User: The target is a bacterial four helix bundle protein, or possibly one domain of it.

Its sequence: MRAARGSAERENNVGSDTGDGRREAGVIPRGKRDTSRKLDAAPAYSTRHLWRMRNLESFDAWKLGQDLATLADQLTLAPKLERHFALKDQIRRAALSIPANIAEGYALGTTPQFLRCLRISVGSTAELRSHLEIARRVHLIPEPDVSAGLNLCDRMLAVVIRLIRKLSR

The starting minibinder, 77 residues long: MSKSDRENVEIVKEFLPYLLKVGRLYAVAKFAENVAEDLPDDAVQALVDFFAADPRPGYQALAEYFREALEERARRR

Predicted complex (target, then binder):
Amino acid sequence: MRAARGSAERENNVGSDTGDGRREAGVIPRGKRDTSRKLDAAPAYSTRHLWRMRNLESFDAWKLGQDLATLADQLTLAPKLERHFALKDQIRRAALSIPANIAEGYALGTTPQFLRCLRISVGSTAELRSHLEIARRVHLIPEPDVSAGLNLCDRMLAVVIRLIRKLSR
Amino acid sequence: MSKSDRENVEIVKEFLPYLLKVGRLYAVAKFAENVAEDLPDDAVQALVDFFAADPRPGYQALAEYFREALEERARRR
């Protein structure tokens, strides 16, 4: 992990572009590094509150995103999608991005960072929805299955947008 | 350990492994740092025990991180 040393701003690691965490050496900060951002000017209510369990809406949004990503992955197993490599890949990437960005934004610990990541998750959910609609129109995923996916995308959008509106006040 | 601290430990046990799995390494580091700052020693020890029990390198690294945080606290008393 390239944890910042001292209180220097190592924000260039935000938005992690790494894939599987197992492939990165030094994934976790080592020892005493005064990389703490305690001097961070983030509002006290947003910093201390975001990682704690009292922000149940954020945790619930993350769990719903995991449910959606799980369902979306299962939908790509539809037999008619077998040779549609690009569409399957797009569905999988958009779906995985949804819970990952919610989790990253929450973990970073400030409201502006969380909002930025939540907006990325909204975009990824809309993208996933668009791909599932294409799959429905050309009959690549059975109607009950694709309808379930589209409904969960709509629920995910509503949940994340509501959270964005609450945090933007 | 309080009931609230136990609940926080359980959420960390779910959330940190997820962040490792999806490869958001800066988020892993930042969240682990915040957890170690905000939880009492017995809660952090529970995280050491949890992560040390799994041989995967990311879990071992987190166990070491939390162990070192406890040692640092002990020296500053």

Where do they meet?

Model: The site is mostly helical, spanning target residues Trp51 to Gln66 and Pro99 to Gly109. The binder covers it mainly with its first two helices. All structures and binding changes here are computed, not measured.

User: The first step is E33L. Binder Glu33, in helix 2, rests against target Ser36. Does affinity survive?

Model: No, predicted affinity drops sharply, so the starting design stays. The variant cannot be placed reliably, leaving its contacts unknown. Leucine may be too hydrophobic for this position.

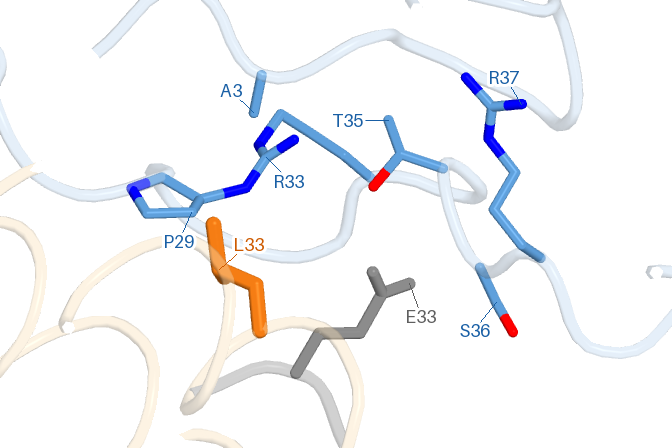
E33L overlaid on the earlier pose near target Arg33, Ser36 and Arg37, with the old side chain gray, the new one orange and target residues blue. In every panel, a dashed line is a polar contact in that particular model; the text counts only contacts that most of the models share.

User: Binder Ile11, in helix 1, touches target Met53 and Phe59. Where does I11V stand against the best design so far?

Model: About level in predicted binding, and it is not kept. The pose shifts, but valine reaches both residues, suggesting that a smaller hydrophobic side chain suffices.

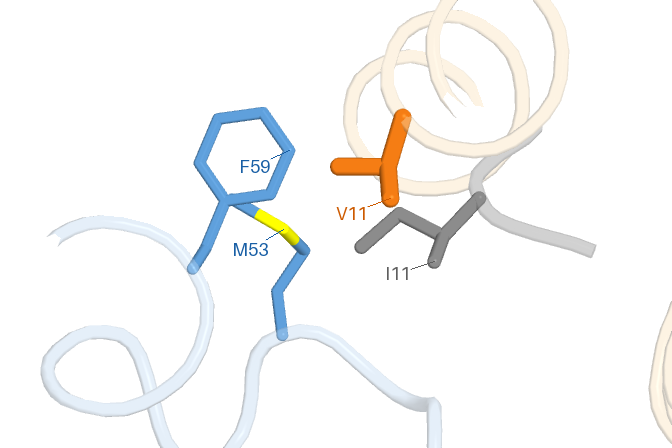
I11V beside target Met53 and Phe59.

User: In helix 1, binder Tyr18 contacts target Trp62, Gln66, Pro99, Ala100 and Ala103, and hydrogen-bonds to the Ala100 backbone. Is Y18W an upgrade or a downgrade?

Model: A large predicted downgrade, so tyrosine stays. No dependable pose emerges. Tryptophan's double ring is perhaps too bulky here.

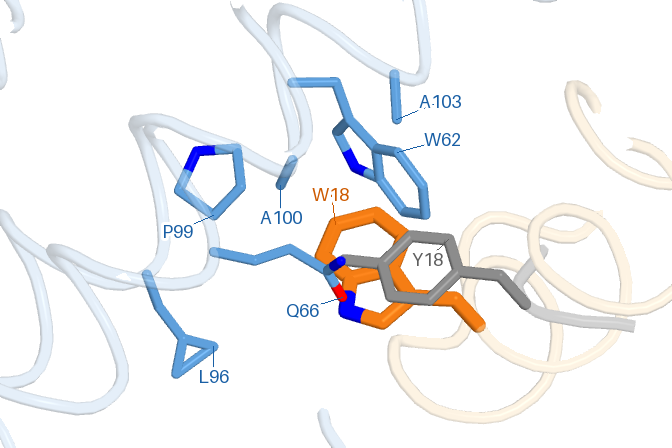
Y18W among target Trp62, Gln66, Pro99 and Ala100.

User: Does Y18H, replacing that same tyrosine, hold the target more tightly?

Model: Yes, the modelled grip is far tighter, making this the best design so far. Histidine sits against target Trp62, Pro99 and Ala100 and hydrogen-bonds to Trp62, so a compact polar ring seems to fit.

The binder also shifts: its Glu7 meets target Leu56, while its Ile11 touches target Asn55 and its Asn8 hydrogen-bonds there. Binder Glu14 loses a salt bridge to target Lys63, and binder Arg24 leaves target Ala100. The gain may partly reflect this rearrangement.

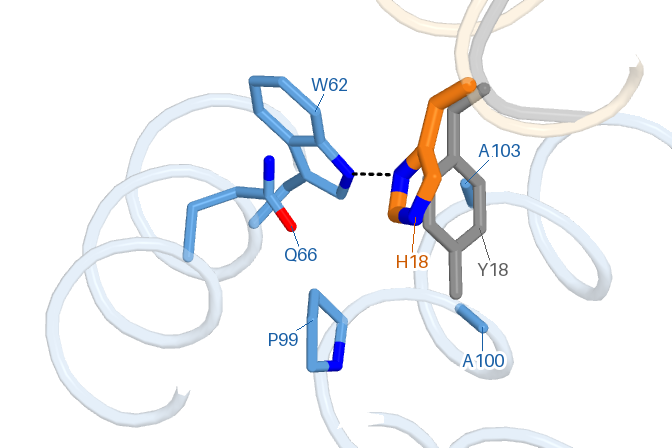
Y18H near target Trp62, Pro99 and Ala100, with the old binder overlaid on the new pose.

User: Binder Ile11 now lies against target Asn55 and Phe59. Does I11T leave affinity intact?

Model: No, computed affinity falls steeply, and isoleucine stays. The pose is uncertain. Threonine is about the size of the tolerated valine, so its hydroxyl is the likely problem beside target Phe59.

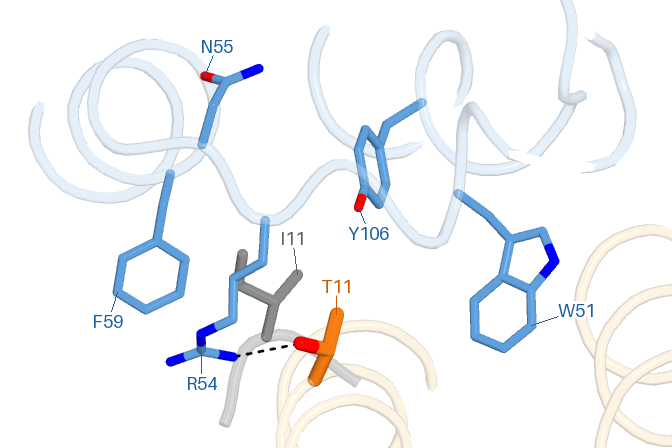
I11T near target Asn55, Phe59 and Tyr106.

User: Binder Glu10, in helix 1, only grazes target Phe59. Where does E10R rank?

Model: Far behind the best design so far in the predictions, so it is dropped. There is no trustworthy pose, and the faint original contact does not explain why reversing the charge costs so much.

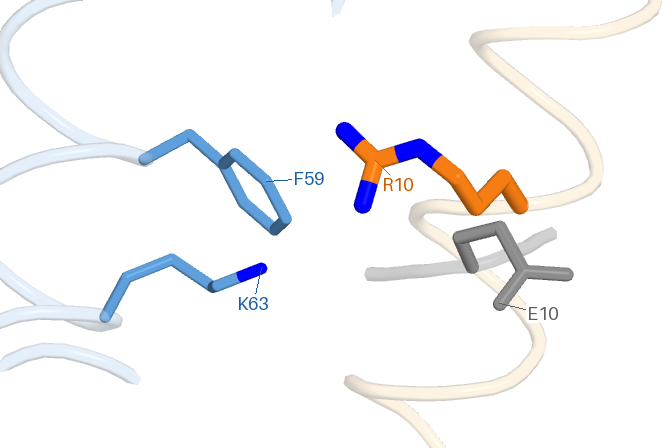
E10R beside target Phe59 and Lys63.

User: Binder Glu37, in helix 2, forms a salt bridge with target Arg48. Is E37W a move up or down?

Model: A long way down in predicted binding, so glutamate stays. The binder moves, and tryptophan merely brushes target Arg33. Trading a charge pair for a large ring with little to lean on probably hurts.

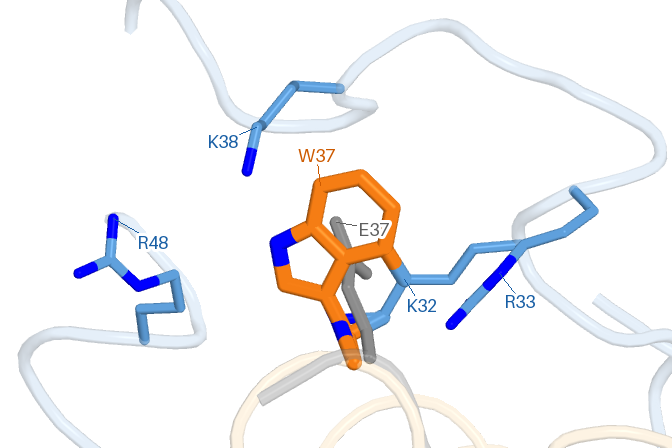
E37W with target Arg33 and Arg48, the old binder overlaid on the new pose.

User: Binder His18 hydrogen-bonds to target Trp62 and also touches Pro99 and Ala100. Does H18F grip more tightly?

Model: Seemingly not; the modelled grip loosens, and histidine stays. In a shifted pose, phenylalanine touches those residues plus target Gln66 and Ala103, and binder Asp38 gains a salt bridge with target Arg48. Phenylalanine cannot make histidine's hydrogen bond, and the extra contacts apparently fail to compensate.

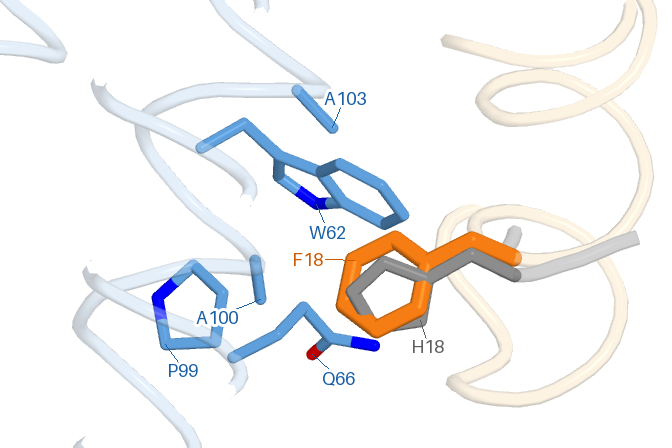
H18F among target Trp62, Gln66, Pro99, Ala100 and Ala103.

User: Binder Glu14, in helix 1, lies against target Phe59 and Trp62. Is affinity preserved with E14N?

Model: Predicted affinity actually increases, and E14N is carried forward alongside Y18H. Asparagine keeps both contacts, and a shorter, neutral side chain may suit these aromatic rings better. The pose shifts and binder Glu37 loses its salt bridge to target Arg48, so that pairing appears dispensable here.

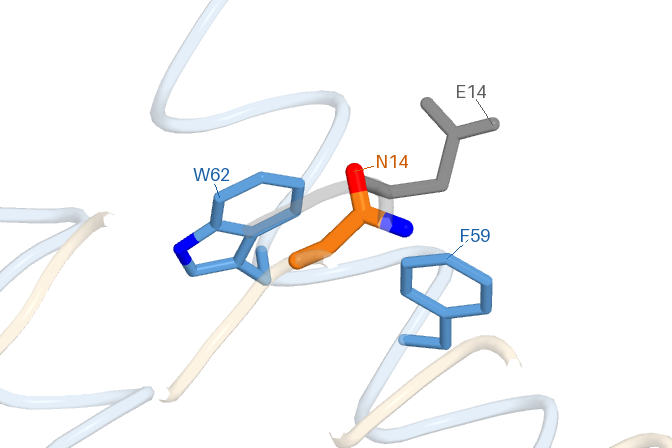
E14N beside target Phe59 and Trp62.

User: Binder Glu33 now just skims target Met1. How does E33R compare with the best design so far?

Model: Roughly level in computed binding, and it is not kept. The pose changes, putting arginine near the like charge of target Arg5. Given the earlier leucine result, polarity may matter more here than the sign of the charge.

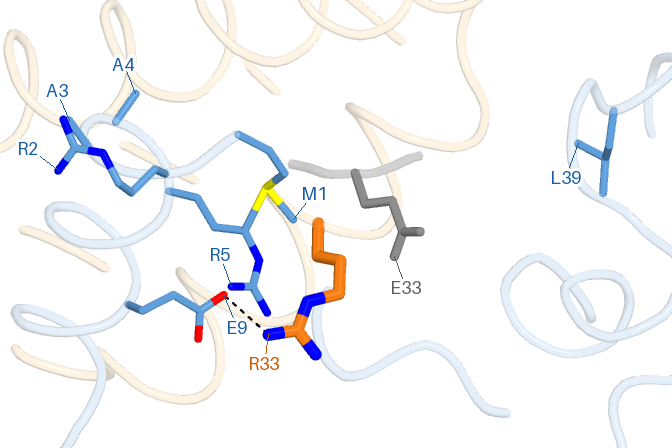
E33R near target Met1 and Arg5.

User: Binder Asn8, in helix 1, hydrogen-bonds to target Asn55. Is N8G an upgrade or a downgrade?

Model: Neither; it is a predicted sideways move, and asparagine stays. Glycine hardly reaches target Trp51 and Asn55. As the binder shifts, its Asp5 forms a salt bridge with target Arg52 and its Asn34 hydrogen-bonds to the target's Ala107 backbone, possibly offsetting the loss.

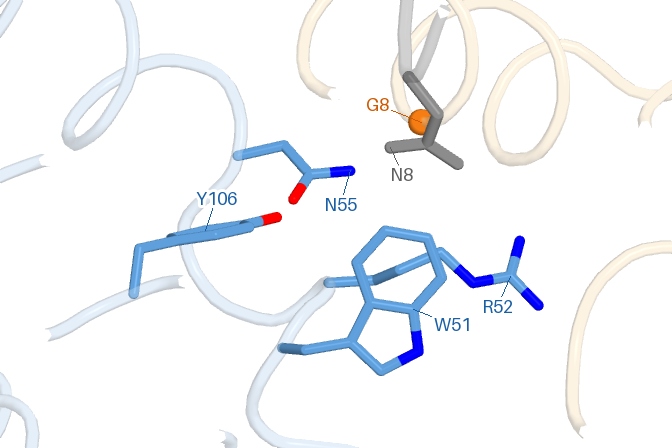
N8G near target Trp51, Arg52 and Asn55.

User: Binder Glu10 still makes only glancing contact with target Phe59. Does E10Y hold on more firmly?

Model: Apparently not; the modelled grip is similar, so glutamate stays. Tyrosine settles against target Phe59 in an altered pose, binder Asn8 meets target Arg52, and binder Asn34 hydrogen-bonds to the target's Ala107 backbone. These additions bring no clear benefit.

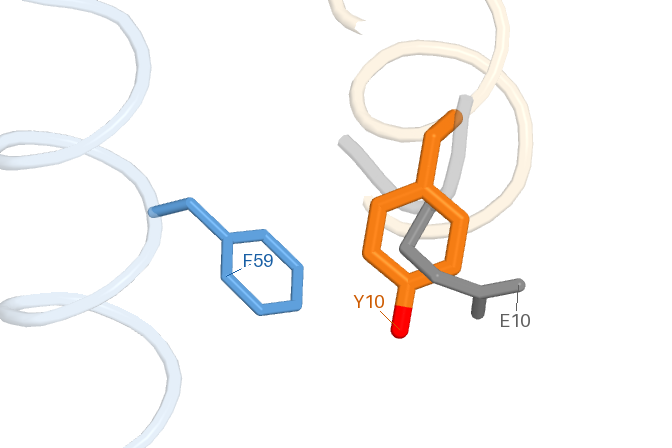
E10Y beside target Phe59.

User: Binder Lys30, in helix 2, leans on target Leu108. Does K30R leave affinity intact?

Model: Yes, expected affinity is about the same, and lysine is retained. Despite a shift, arginine also contacts target Leu108, probably because both side chains offer a long hydrocarbon stretch.

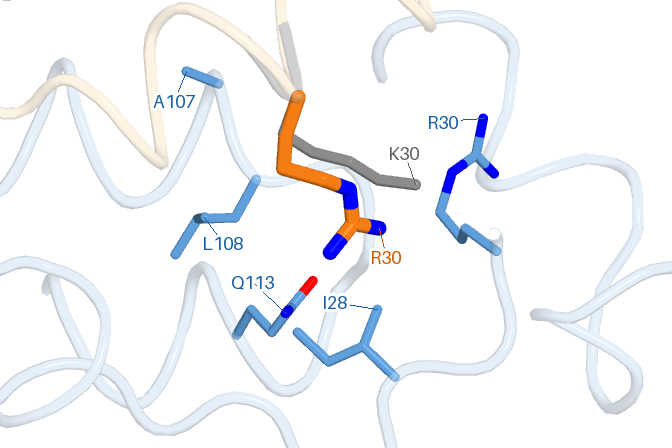
K30R near target Ala107 and Leu108, with the old binder overlaid on the new pose.

User: Binder Ala29, in helix 2, scarcely reaches target Arg5. Where does A29R stand?

Model: Ahead of the best design so far in predicted binding, so it is carried forward. Arginine has no consistent target partner, so its own contacts do not explain the gain. The effect may be indirect: the pose shifts and binder Asn34 hydrogen-bonds to the target's Ala107 backbone, though that bond also appears in variants that gain nothing.

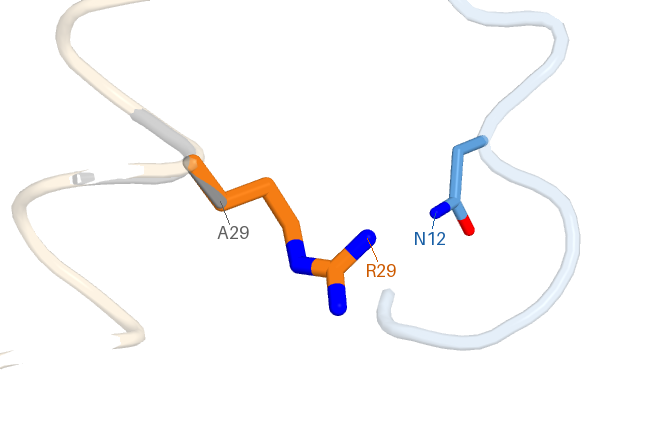
A29R with target Asn12, the old binder overlaid on the new pose.

User: Binder Ile11 now contacts target Asn55, Phe59 and Tyr106. Is I11Q an upgrade or a downgrade?

Model: A large computed downgrade, so isoleucine stays. Glutamine keeps target Asn55 and Phe59 but loses Tyr106, while a shift brings binder Asp38 against target Arg48. As with threonine, a polar group seems ill suited to this aromatic patch.

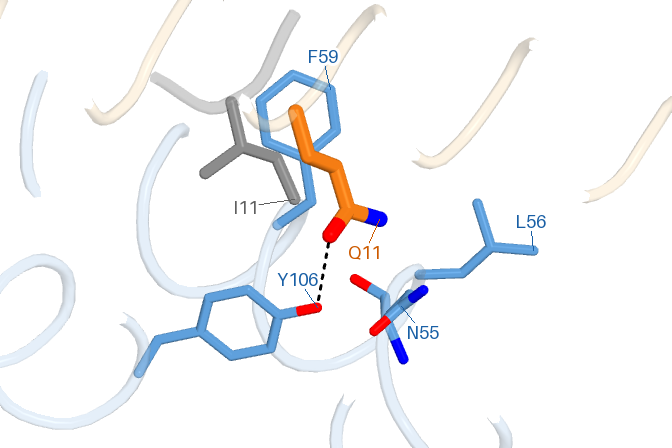
I11Q among target Asn55, Leu56, Phe59 and Tyr106.

User: Which design is best overall?

Model: E14N+Y18H+A29R, which has a confidently modelled interface and is predicted to bind far better than the start.

Its sequence: MSKSDRENVEIVKNFLPHLLKVGRLYAVRKFAENVAEDLPDDAVQALVDFFAADPRPGYQALAEYFREALEERARRR

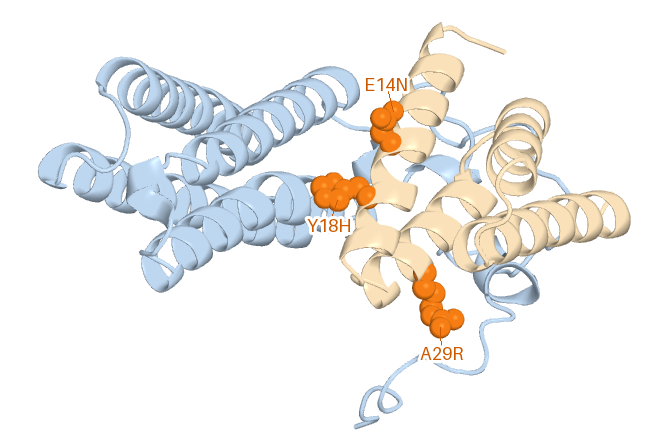
The final complex, with the target pale blue, the binder pale orange and the side chains changed by E14N+Y18H+A29R as orange spheres.

User: What does this target want from a binder?

Model: On binder helix 1, the predictions favor a compact, hydrogen-bonding histidine at 18 against target Trp62, neutral asparagine at 14 beside target Phe59 and Trp62, and a branched hydrophobic residue at 11 against target Phe59. On helix 2, they favor arginine at 29, for unclear reasons, and accept lysine or arginine at 30 against target Leu108.

Several positions not varied here also carry the modelled interface. Binder Phe15, Leu19, Phe31, Val35 and Leu39 supply hydrophobic contacts across target Trp51, Phe59, Trp62, Ala103 and Tyr106. Binder Arg24 pairs with target Glu104, and binder Asp38 hydrogen-bonds to target Trp51.

The predictions disfavor polar side chains at binder position 11, rings larger than histidine at 18, arginine at 10, leucine at 33 and tryptophan at 37.